Scientist: The target is citrate lyase holo-[acyl-carrier protein] synthase from Ruoffia.

Target sequence: MYKDEVFNGPEVSLMEMLDAREKRAFRQTQIINEHSPGSLLSVTLNIPGNIKTSLYLVGVFEEMLTVIKTKLDDVTIRFSEVLNLPTGPEAYFFVDIDSIELKKRMVALEEMHSKGRVFDLDVVKLEDGKLSSLKREEVGVGKRQCYICDRPAKECARSRKHSIEESQEAIANILLG

Starting minibinder: SRAYRRRLRRTLRRLYRLLRRAIRRGNRAMVRYVRKLIKLVKRLQREDDDSDSDADDEDLNMILDYLDANQ

Colleague: The structures and binding effects, however plausible, are computed rather than measured.

Scientist: The first mutant is D59I, in the binder's third helix, where the aspartate forms a salt bridge with target R21. What happens?

Colleague: Predicted affinity increases greatly, and this becomes the running best. I59 rests against R21, while binder M62 and Y66 gain contacts with target M17 and L14, respectively. Arginine has a long hydrocarbon stem beneath its charged tip, and covering that stem probably matters more here than pairing with the charge.

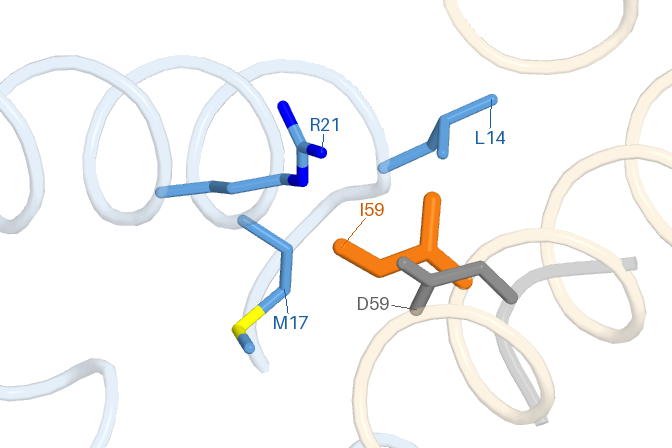
D59I beside target L14, M17 and R21, with the old side chain gray, the new one orange and target residues blue. Only one of the repeated predictions is pictured each time, with dashes for its possible hydrogen bonds; the description keeps to bonds found in a majority of the models.

Scientist: What about D52Y in the binder's loop? The aspartate pairs with target K103, lies against K135 and R136, and makes backbone-mediated hydrogen bonds with R136 and R144.

Colleague: It decreases predicted affinity, so D52 stays. The tyrosine only grazes target K154 and R158. A bulky, neutral ring seems unable to replace a small acid nestled among basic residues.

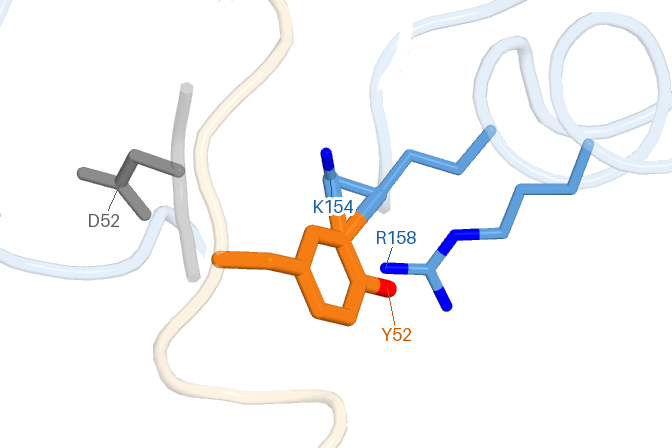
D52Y with target K154 and R158, the old binder overlaid on the new pose.

Scientist: Back at binder position 59, I59S replaces the isoleucine lying against target R21. How does serine compare?

Colleague: Predicted affinity decreases, and the running best keeps I59. Serine hardly reaches R21. Together with the aspartate result, this suggests that the position needs nonpolar bulk.

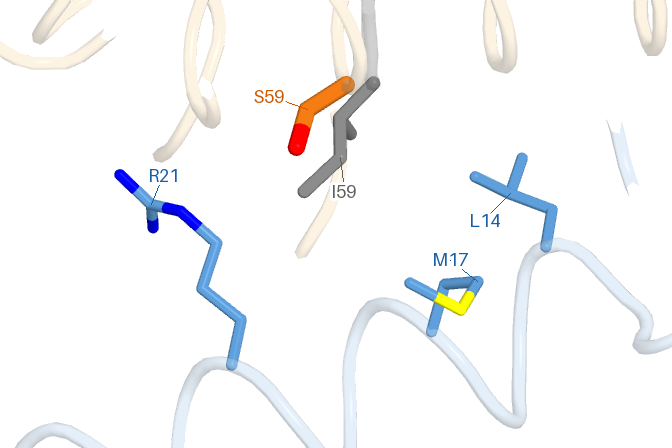
I59S near target L14, M17 and R21.

Scientist: D54E lengthens a binder loop acid that forms a salt bridge with target K154. What does that do?

Colleague: It brings an increase in predicted affinity, and E54 is carried forward. The glutamate pairs with target R117, hydrogen-bonds to N46 and lies along K154 and A157. The extra methylene apparently lets the same charge reach new partners.

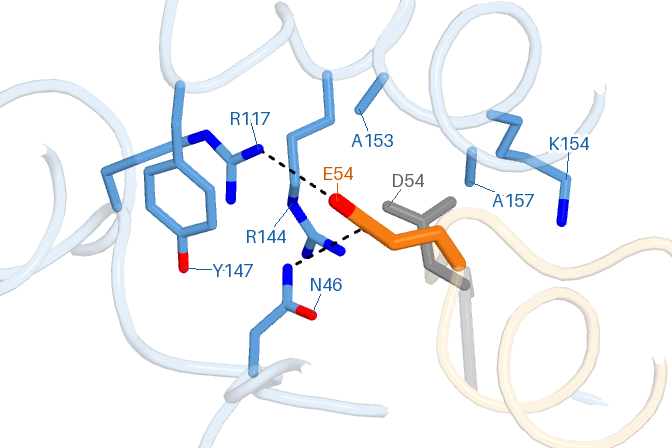
D54E among target N46, R117, R144, K154 and A157.

Scientist: In the third helix, binder E58 touches target P48 and pairs with K52. How does E58T fare?

Colleague: Predicted affinity decreases sharply, so E58 remains. Threonine still meets P48, but the salt bridge is gone. It also branches at the beta carbon, next to the backbone, which helices tend to disfavor. Either could contribute.

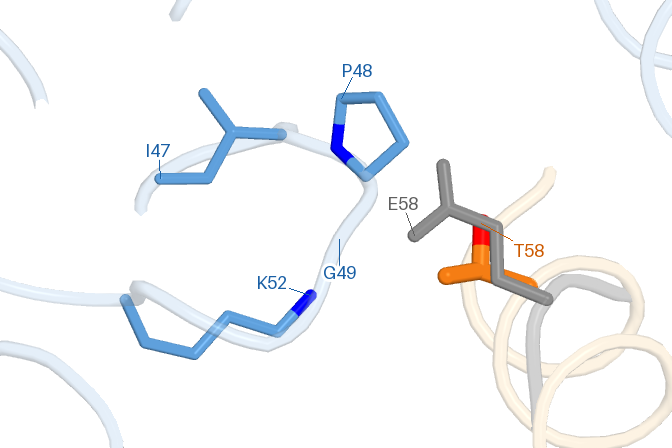
E58T beside target I47, P48, G49 and K52.

Scientist: E47D shortens a binder loop residue that pairs with target R21 and hydrogen-bonds through its backbone to K130. What is the result?

Colleague: There is a decrease in predicted affinity, and E47 is retained. The aspartate loses both interactions and only brushes K130, probably for lack of reach. As at position 54, the two acids are not interchangeable.

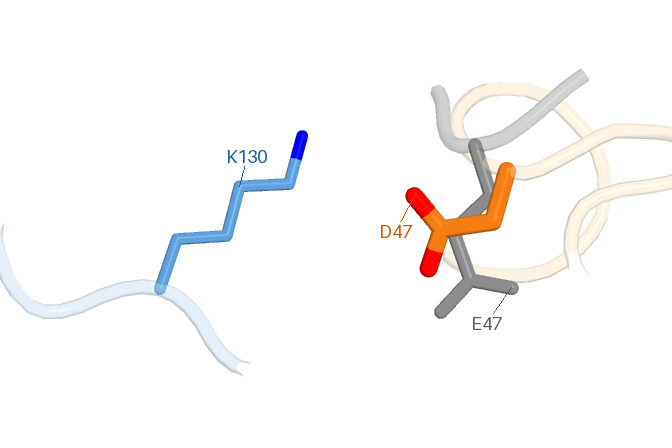
E47D with target K130, the old binder overlaid on the new pose.

Scientist: And E58V, again replacing the binder glutamate that contacts target P48 and K52?

Colleague: Predicted affinity decreases, though less than with threonine, and the running best stands. Valine keeps the P48 contact but cannot pair with K52. It too is beta-branched, so the same explanations may apply. The contacts don't explain why threonine costs more.

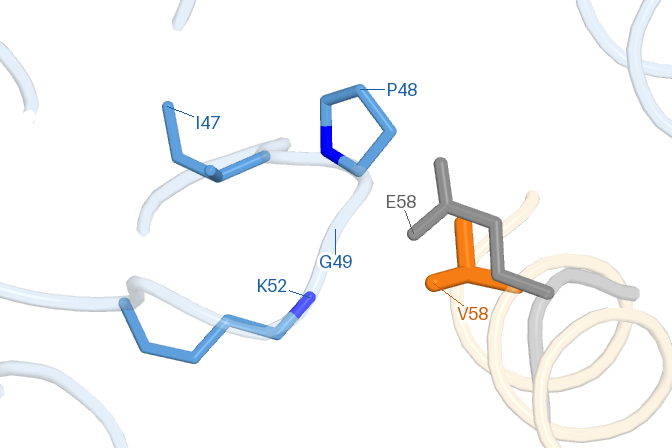
E58V alongside target I47, P48, G49 and K52.

Scientist: In the binder's second helix, L37 sits against target L14 and M15. What comes of L37A?

Colleague: Predicted affinity increases, and A37 joins I59 and E54 in the running best. Alanine touches target L18, while binder M30 reaches target M15 and binder Y33 hydrogen-bonds to target D19. Some other contacts are lost, but the smaller side chain may let the helix settle into a better overall fit.

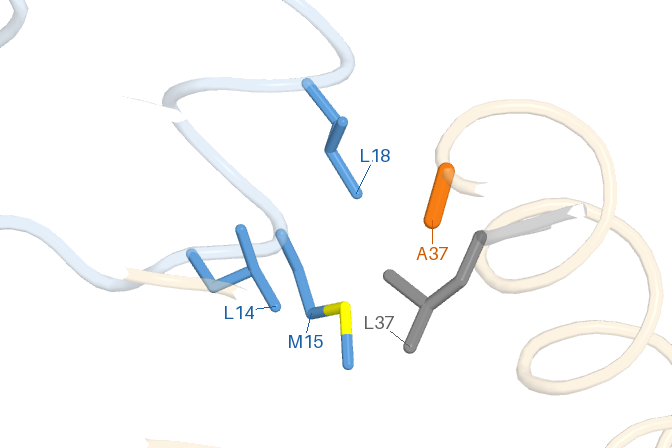
L37A facing target L14, M15 and L18.

Scientist: In this running best, binder E58 touches target P48 without the K52 salt bridge. What does E58N do?

Colleague: It leaves predicted affinity about the same, so E58 stays. Asparagine also meets P48, and a negative charge looks dispensable here. Since asparagine is not beta-branched, branching may explain the threonine and valine results, although those mutants were made before L37A and the comparison is imperfect.

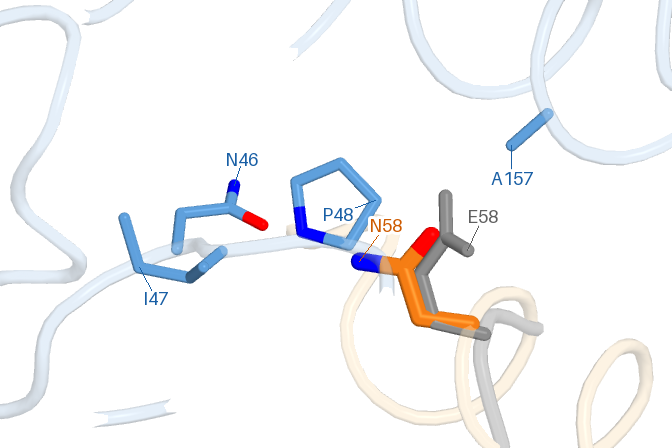
E58N near target N46, I47, P48 and A157.

Scientist: R7, in the binder's first helix, hydrogen-bonds to the backbone of target R158. What about R7L?

Colleague: Predicted affinity is essentially unchanged, and R7 is kept. Leucine makes no lasting contact with the target, which suggests that the hydrogen bond contributes little.

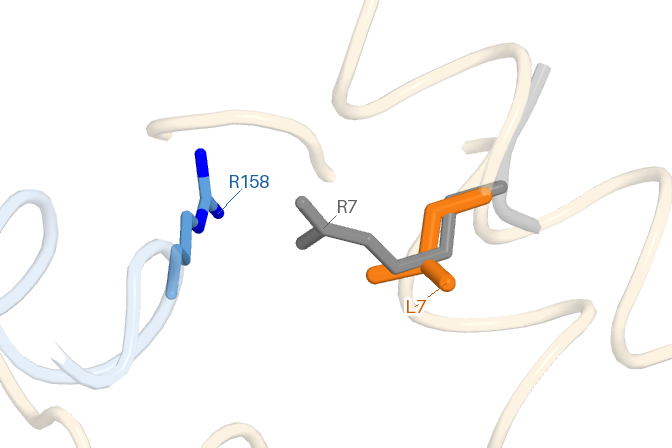
R7L with target R158.

Scientist: L64M changes a residue in the binder's third helix that only skims target R160. How does it compare?

Colleague: Predicted affinity holds steady, and the mutation is not carried forward. Methionine has the same marginal contact with R160, so the position is probably too peripheral for this swap to matter.

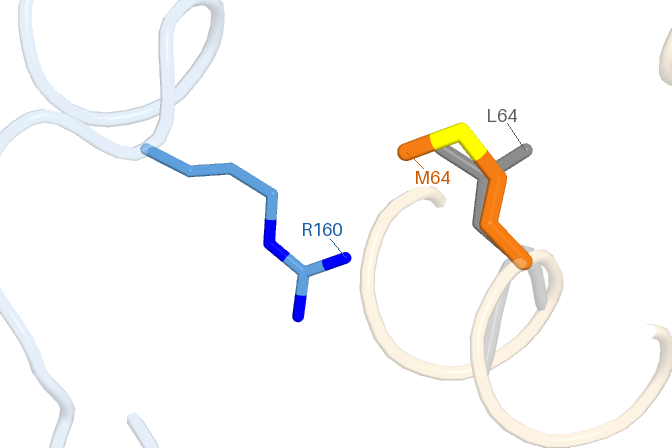
L64M near target R160.

Scientist: In the second helix, binder Y33 lies against target M15 and hydrogen-bonds to D19. What happens with Y33V?

Colleague: There is no clear change in predicted affinity, so Y33 remains. Valine loses the hydrogen bond but touches target L14 and M15, and binder K36 and L40 gain contacts with target M15 and L18, respectively. The rearranged packing may offset the loss.

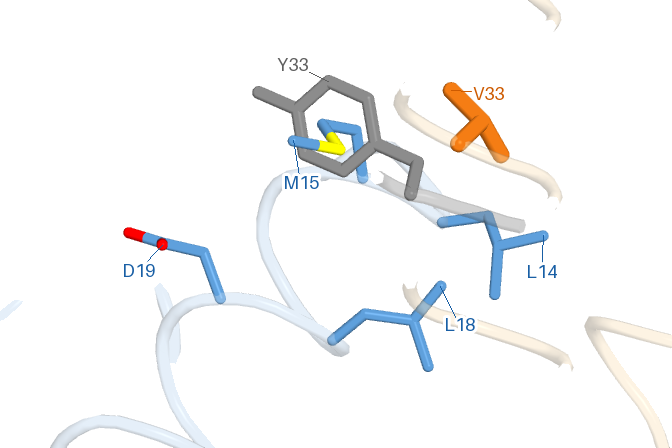
Y33V beside target L14, M15, L18 and D19.

Scientist: Binder Y66, in the third helix, covers target L14 and M15. How does Y66I do?

Colleague: Predicted affinity decreases, and the tyrosine stays. Isoleucine makes only glancing contact with L14. The ring's length and breadth probably let it span this nonpolar patch, which a shorter hydrophobic side chain fails to do.

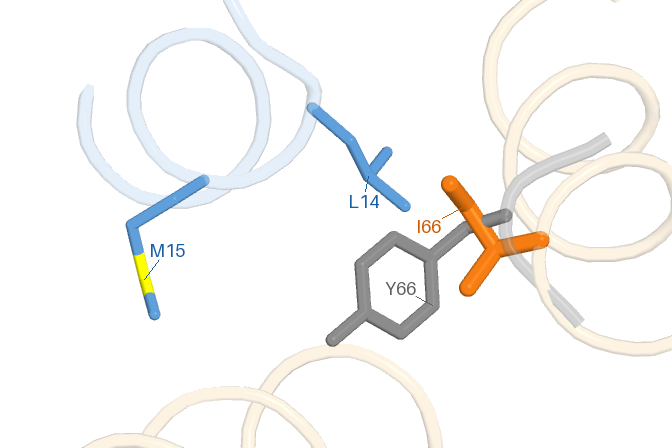
Y66I facing target L14 and M15.

Scientist: D50K reverses the charge of a binder loop residue that has slight contact with target K135. What follows?

Colleague: Predicted affinity stays about level, and D50 is retained. Lysine likewise only brushes K135. The side chain presumably stays exposed to water, where its charge matters little.

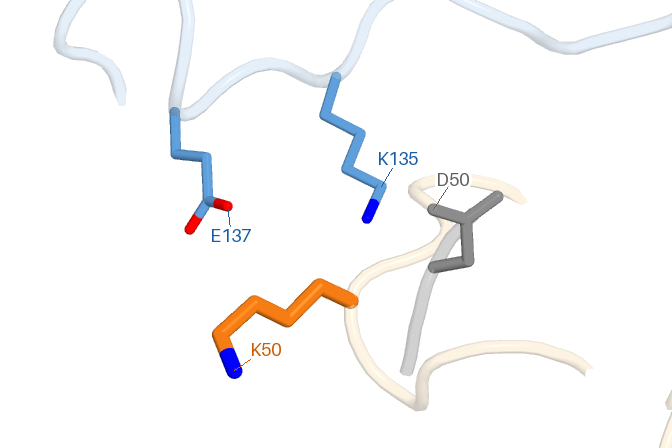
D50K near target K135 and E137.

Scientist: Its neighbor, binder S51, scarcely reaches target K154. What is the effect of S51G?

Colleague: Predicted affinity is much the same, so the running best keeps S51. Glycine makes faint contacts with target S133, K135 and K154. The serine side chain appears to add little.

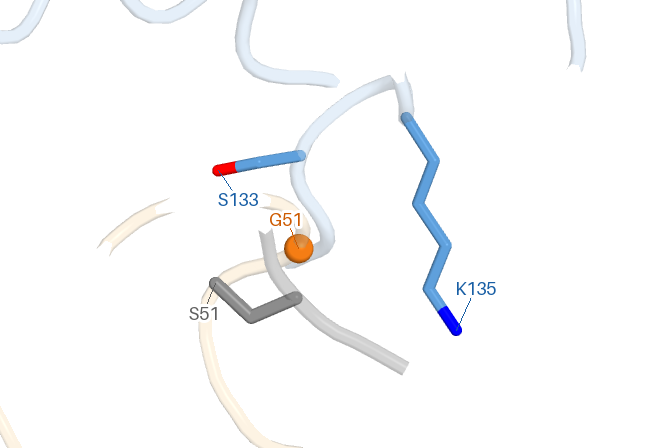
S51G beside target S133 and K135.

Scientist: Which design is best overall?

Colleague: The one carrying L37A, D54E and D59I, whose predicted affinity is far above that of the start.

Its sequence is: SRAYRRRLRRTLRRLYRLLRRAIRRGNRAMVRYVRKAIKLVKRLQREDDDSDSEADDEILNMILDYLDANQ

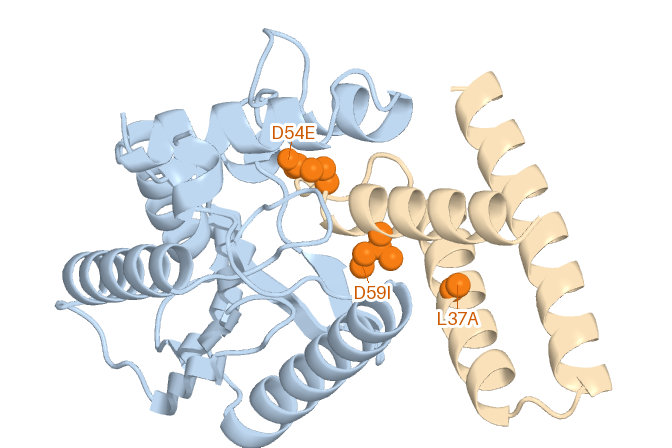
The whole final complex, with the target pale blue, the binder pale orange and the side chains that differ from the start as orange spheres.

Scientist: What does this target want from a binder?

Colleague: The predictions favor nonpolar cover for the target helix bearing L14, M15, M17, L18 and the stem of R21. On the binder, that means isoleucine at 59, a broad ring at 66 and a small side chain at 37, with M62 and I63 also touching the patch.

They also favor acids of suitable length facing the target's basic residues: binder D52 toward K103, E54 toward R117 and R144, and glutamate over aspartate at 47. Binder D56, D57 and D65 form further modelled salt bridges, though no mutant tests them.

The changes to avoid, by these predictions, are a small polar residue at binder position 59, a bulky ring at 52, beta-branched residues at 58 and isoleucine at 66. Positions 7, 33, 50, 51 and 64 tolerate the one substitution tried at each.